Side-chain swaps in a nanobody against a DUF3368 protein

The target is a DUF3368 domain-containing protein from Chloroflexota: MNAPVFVSNSSPIIGFERLNALDLLQQLTTTLHVPEAVRREVFGARSAPDWIIVRSISQPLSSLSLSPRLGAGEREAIALALELQPRYLLLDDLAARRAAQSLNITVIGTVGLLILARQKELVDALKPYLDSLLALDFRISKTVYQLALRQVGEELN

The starting binder is a 122-residue nanobody: QVQLQESGGGLVQAGGSLRLSCAASGRTFSIAIMGWFRQAPGKEREFVAAVHWVGGKTYNADSVKGRFTISRDNAKNTVSLQMNSLKPEDTAVYYCAASTRHRARPENFVYWGQGTQVTVSS

Modelled complex:
Amino acid sequence: MNAPVFVSNSSPIIGFERLNALDLLQQLTTTLHVPEAVRREVFGARSAPDWIIVRSISQPLSSLSLSPRLGAGEREAIALALELQPRYLLLDDLAARRAAQSLNITVIGTVGLLILARQKELVDALKPYLDSLLALDFRISKTVYQLALRQVGEELN
Amino acid sequence: QVQLQESGGGLVQAGGSLRLSCAASGRTFSIAIMGWFRQAPGKEREFVAAVHWVGGKTYNADSVKGRFTISRDNAKNTVSLQMNSLKPEDTAVYYCAASTRHRARPENFVYWGQGTQVTVSS
């Protein structure tokens, strides 16, 4: 009915920022909703871009049965996603992704967003972005790397 | 928000070489692609070359392939165009251009320099 809603944890925003590609993230999401914990983790004292909307959570976090291993940003992002019912909750951590999925929240990670960017023809190739993430010590397994390239037709030999 | 300044234009004999440089300033963190266009008198502005900031992939127009090489220096926010084997047909005003979009399409270039004249004499 309305434009799709996106909610994000810190890691995908930090990944795109380190790629100098926040404009690309804006193109994928148009607007991006984040809880206060994520705003603090990513931007600190800096202002967030105006297309990243900071949202308050109305339900107490204690009312959610979430693993104590999840960080504050992850717990608040999941709580916000339950309130906003987004098209995607942007999460990279496996435990956080599984927790969100068990609550019927659709998730996507940084690599998934880059695959989507390539599929939507927002970038000319996926490989340079994956290689740049690896150079920045973002963990991508060899299997995930190869599968991502296959999905967009950029397979290696 | 992004300012582009070309340098290196001038007069050169056919068969000669020339190197153009373009420095970006302002909100340079938003630049995804930089490139060069040219416009000869009485003709439409045409694409010459571009380079991606991420990964460094380059594109050249067919008319300059093998003769022109675009390169970048991300630390200095500059792009250069090495022009070899110049022909009188290369005579034009050369414009530096930049895009915040991550696709190398002419319509995505929204920041422009003022241009530098390249004249190739016979």

The site joins two stretches of the target, L19 to Q27 and E121 to S132, each part helix and part loop. Nanobody numbering is sequential rather than by an antibody scheme. Every structure here is computed, and each swap's effect is inferred from those predictions, not measured. Each candidate is made from and compared with the best design so far, called the template.

What does V54W do in CDR2? The starting nanobody has no reliable pose, so V54 has no known partner. The candidate underperforms in silico. Its placement is just as uncertain, leaving no contacts to explain why.

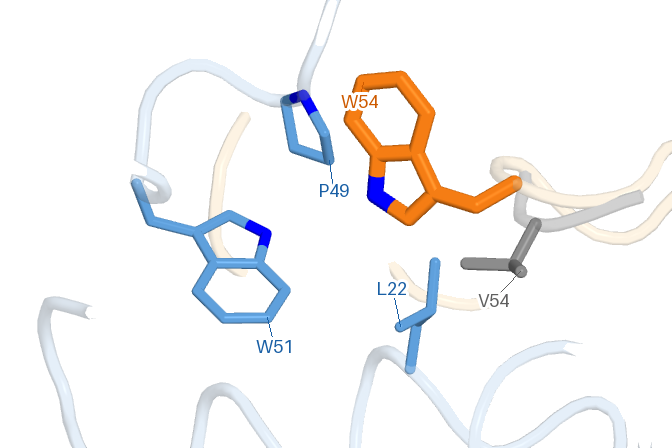
V54W near target L22, P49 and W51, with the old binder laid onto the new pose (old side chain gray, new one orange, target residues blue). Dashes in these pictures mark polar contacts in a single prediction; the text counts only contacts that most of the models share.

What about H102F in CDR3, where the histidine likewise has no established contacts? This swap is expected to reduce affinity. The model again fails to settle on a pose, so the cause is unclear.

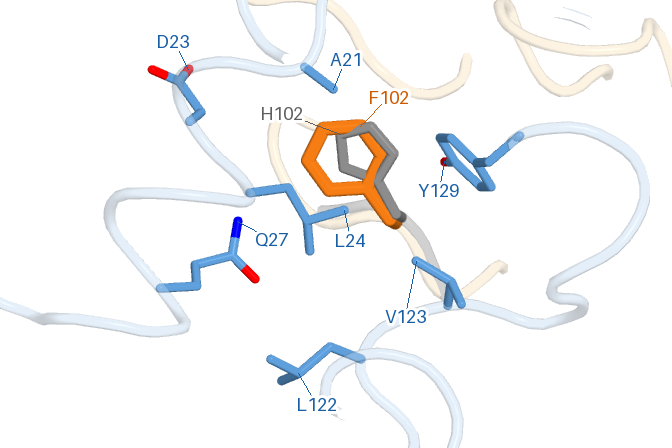
H102F with target A21, D23, L24, Q27, L122, V123 and Y129.

How does V110A fare, trimming a valine of unknown contacts near the end of CDR3? It outperforms the start in silico and becomes the template. The nanobody now has a discernible pose, yet A110 makes no consistent contact with the target. The effect is probably indirect, perhaps through the way CDR3 sits.

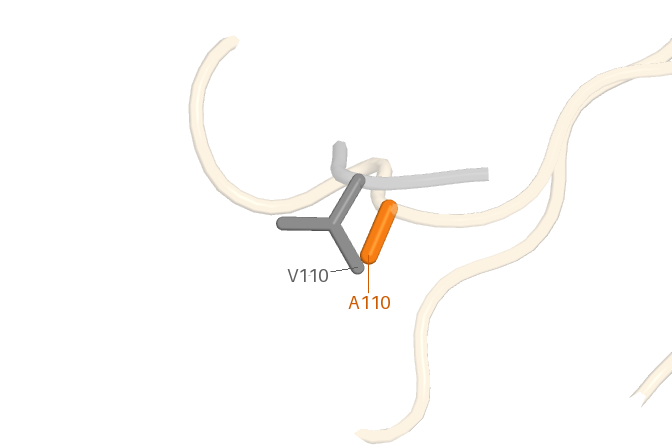
V110A, with no target residue close enough to be drawn.

Binder R103, in CDR3, lies along target E121 to D124, forming salt bridges with E121 and D124 and a hydrogen bond to the E121 backbone. What follows from R103Y? Predicted affinity falls sharply, and the pose becomes unreliable. Tyrosine is neutral and more rigid, so it probably cannot replace a flexible cation between these acids.

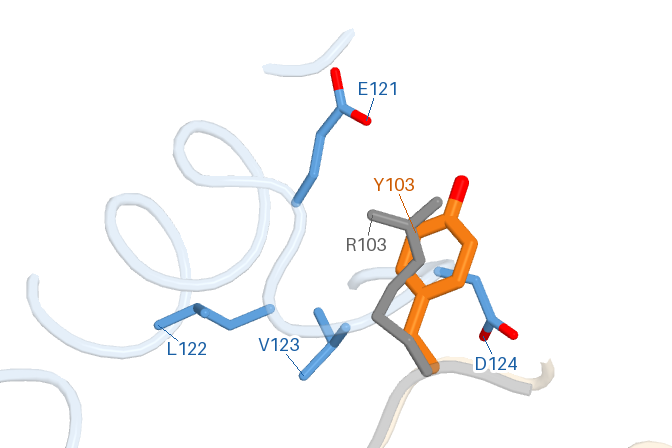
R103Y with target E121, L122, V123 and D124.

In CDR1, F29 only grazes target N20. What does F29K bring? It is expected to enhance affinity and is carried forward. K29 gains a backbone hydrogen bond to N20, although binder H52 loses its hold on target D124, and binder H102 its packing against target V123. Since the new bond uses the backbone, lysine may help by letting the loop settle differently.

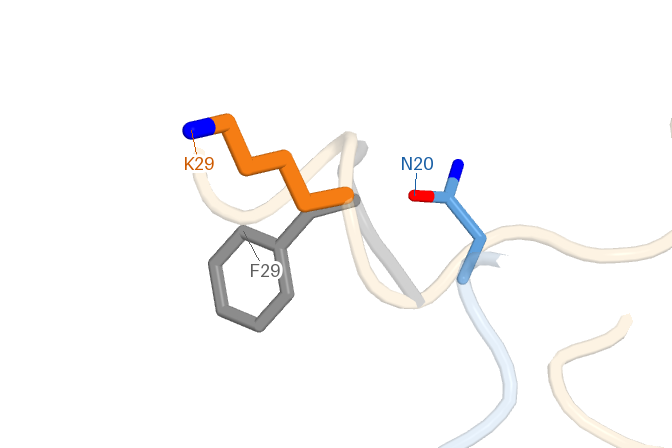
F29K beside target N20.

The template's Y59, in CDR2, hydrogen-bonds to target D124. What happens with Y59I? The candidate underperforms in silico. I59 has no lasting contact, and a regained bond from binder H52 to D124 does not make up the difference. Isoleucine lacks both the reach and the hydroxyl that likely suit tyrosine to this carboxylate.

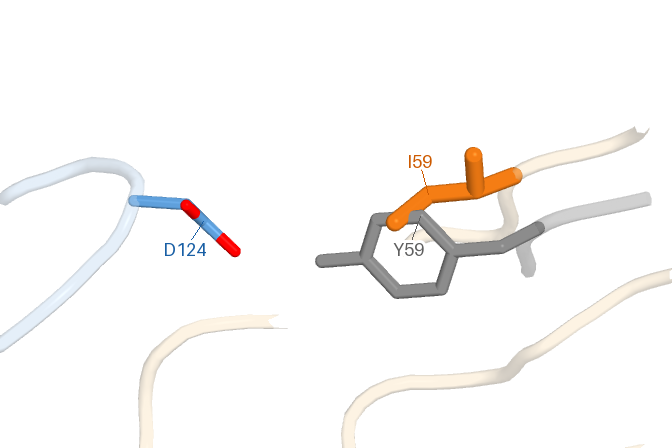
Y59I with target D124.

Binder H102 now rests against target A21 and Y129, hydrogen-bonding to Y129 and the N20 backbone. How does H102F do in this setting? It is expected to reduce affinity greatly. F102 packs against target A21, D23, L24, Q27 and V123 but makes no hydrogen bonds. Binder R101 leaves target Q27, while binder H52 returns to target D124. Histidine's ring nitrogens appear to matter more than added nonpolar surface, linking the two stretches of the site.

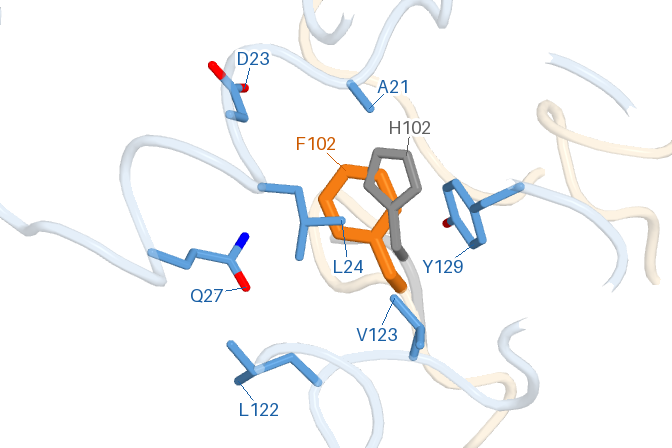
H102F among target A21, D23, L24, Q27, L122, V123 and Y129.

What comes of S30R, G55F and A104V together? In the template, S30 brushes target N20, G55 skims target P128 and S132, and the backbone of A104 hydrogen-bonds to target D124. The combination outperforms in silico and becomes the template. R30 forms a salt bridge with target D23, F55 packs against target P128 and Y129, and V104 keeps the backbone bond. Binder V54 moves from P128 and Y129 to target L19 and N20. The new charge pair and aromatic packing are both plausible gains, but their shares cannot be separated here.

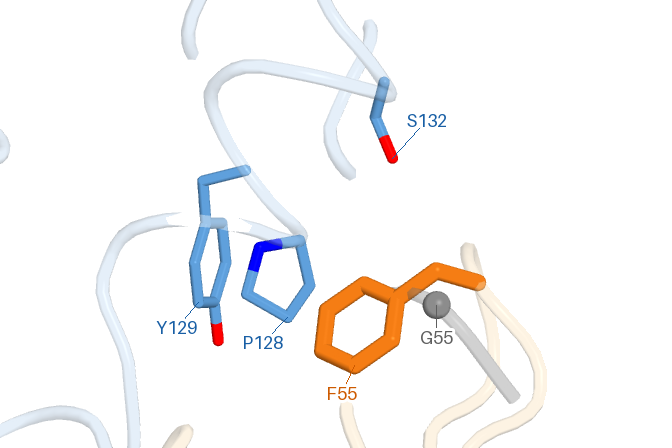
G55F with target P128, Y129 and S132.

Binder V54 sits against target L19 and N20, V104 bonds to target D124, and N108 has no regular partner. What do V54I, V104A and N108Y do? They are expected to reduce affinity, so the template stands. I54 keeps the same neighbors, A104 only grazes D124, and Y108 finds no partner. Binder K29 and R101 also lose their contacts with target N20 and Q27. The interface seems to loosen, though no single swap can be blamed.

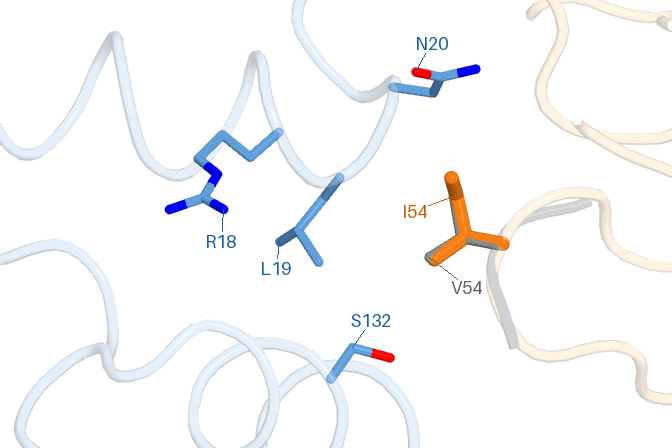
V54I with target R18, L19, N20 and S132.

Binder F55 covers target P128 and Y129. How does F55L compare? It underperforms in silico. Leucine touches the same residues, so the contacts alone do not explain the loss. A flat aromatic face may fit proline and tyrosine rings better than a branched chain does.

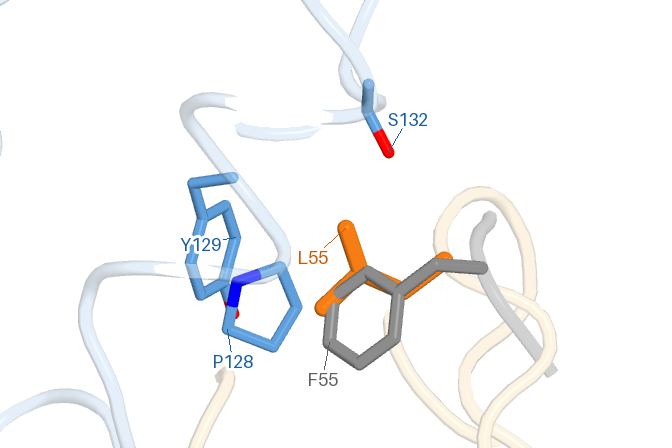
F55L with target P128, Y129 and S132.

What is the effect of W53Q, Y59F and R101N? Binder W53 just reaches target N20, Y59 bonds to target D124, and R101 leans on target Q27. Predicted affinity drops steeply, and no dependable pose remains. Removing the Y59 hydroxyl may contribute, as Y59I suggests, but the other swaps could matter as much.

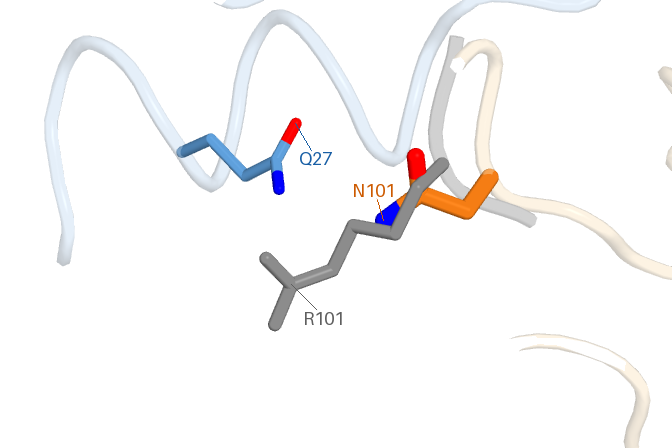
R101N with target Q27.

Binder V104 meets target D124 through its backbone. What does V104N change? The candidate underperforms by a wide margin in silico and cannot be placed with confidence. Alanine and valine have both supported this bond, so a small nonpolar residue may hold the loop in a shape that asparagine disturbs.

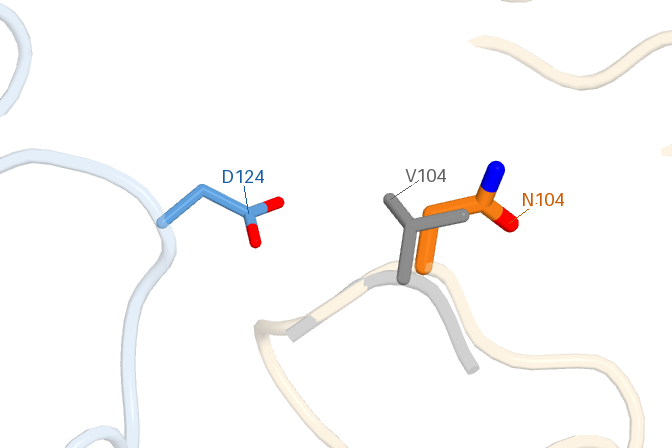
V104N with target D124.

Binder Y59 bonds to target D124, T100 packs against target D23, and R101 against target Q27. What results from Y59E, T100Y and R101S? A large reduction in affinity is expected, and the pose is again unresolved. Placing glutamate near D124 while removing an arginine plausibly suits this acidic site poorly, though the bulk of Y100 could also be responsible.

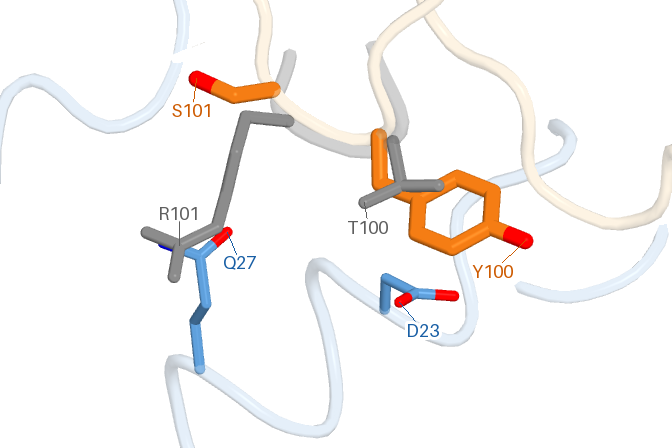
T100Y and R101S near target D23 and Q27, with the variant laid onto the template's pose.

How does T100P fare alone, replacing the threonine that rests on target D23? It underperforms in silico. P100 scarcely reaches D23, and binder K29 loses its bond to target N20, although binder R103 gains packing against target D124. Proline restricts the backbone and offers no hydrogen-bond donor, either of which could hurt beside an aspartate.

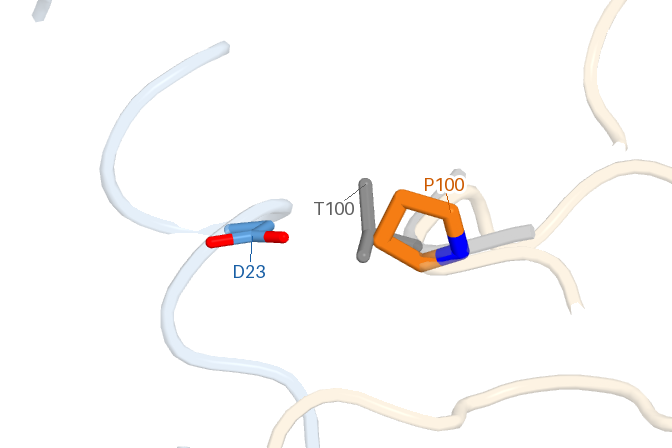
T100P with target D23.

Binder R103 still pairs with target E121 and D124, bonds to the E121 backbone and packs against E121 and L122. What does R103M do? It is expected to reduce affinity. M103 lies along target E121 to D124 without salt bridges or the backbone bond, and a new hydrogen bond from binder T100 to target D23 does not compensate. Together with R103Y, this suggests that packing cannot replace arginine's charged tip.

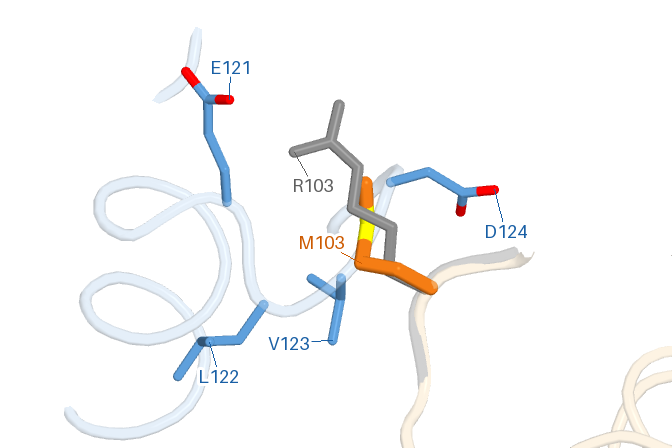
R103M with target E121, L122, V123 and D124.

What about R30Q, F55W and T100S? In the template, R30 and T100 both meet target D23, the arginine by a salt bridge, while F55 lies on target P128 and Y129. The candidate heavily underperforms in silico. Q30 has no persistent contact, W55 keeps only P128, and S100 stays against D23, which now pairs with binder R101. Losing the R30 bridge and the Y129 packing may both count, but neither is isolated.

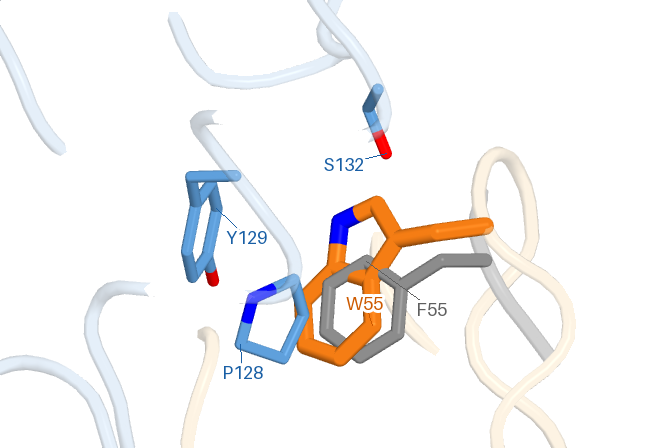
F55W with target P128, Y129 and S132.

Binder T100 packs against target D23. How does T100N compare? Predicted affinity is essentially unchanged, and the template keeps its threonine. N100 adds a hydrogen bond to D23 while retaining the packing, but binder K29 loses its bond to target N20. The gain and loss may cancel.

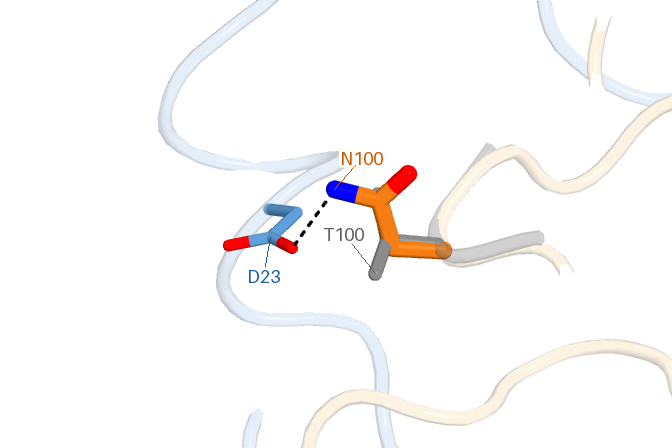
T100N with target D23.

Binder K29 and I31 make backbone hydrogen bonds to target N20, and T100 touches target D23. What do K29H, I31L and T100V produce? They are expected to reduce affinity substantially. All these contacts survive, and only the packing of binder V54 against target L19 disappears. That does little to explain so large a decline.

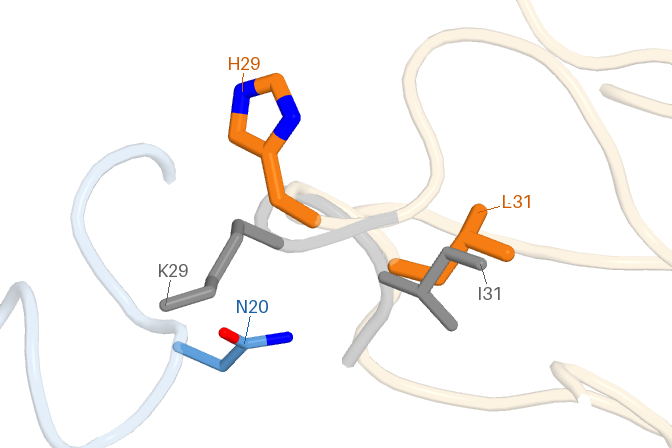
K29H and I31L with target N20.

The best design carries V110A, F29K, S30R, G55F and A104V: QVQLQESGGGLVQAGGSLRLSCAASGRTKRIAIMGWFRQAPGKEREFVAAVHWVFGKTYNADSVKGRFTISRDNAKNTVSLQMNSLKPEDTAVYYCAASTRHRVRPENFAYWGQGTQVTVSS

It far outperforms the start in silico, although its predicted interface is only moderately confident.

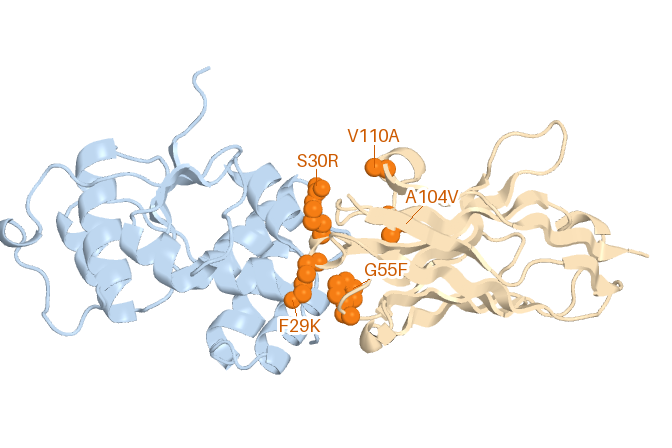
The final complex, target pale blue and binder pale orange, with side chains that differ from the start as orange spheres.

The predictions favor a binder that meets this target's acids with positive charges and hydrogen-bond donors. In CDR3, that means arginine at 103 for target E121 and D124, and histidine at 102 to link the target's N20 backbone with Y129. A small nonpolar residue at binder 104 supports the backbone bond to D124, threonine or asparagine at 100 suits target D23, and alanine is preferred to valine at 110. In CDR2, tyrosine at 59 reaches D124 and phenylalanine at 55 covers target P128 and Y129. In CDR1, lysine is preferred to phenylalanine at 29, and the backbone at 29 and 31 holds target N20. Binder R30 against target D23, V54 against L19 and N20, R101 against Q27 and H52 against Y129 complete the modelled interface, with less evidence for their individual worth.

The predictions disfavor trading the polar groups at binder 59, 102 and 103 for packing alone, as well as leucine at 55, proline at 100 and asparagine at 104.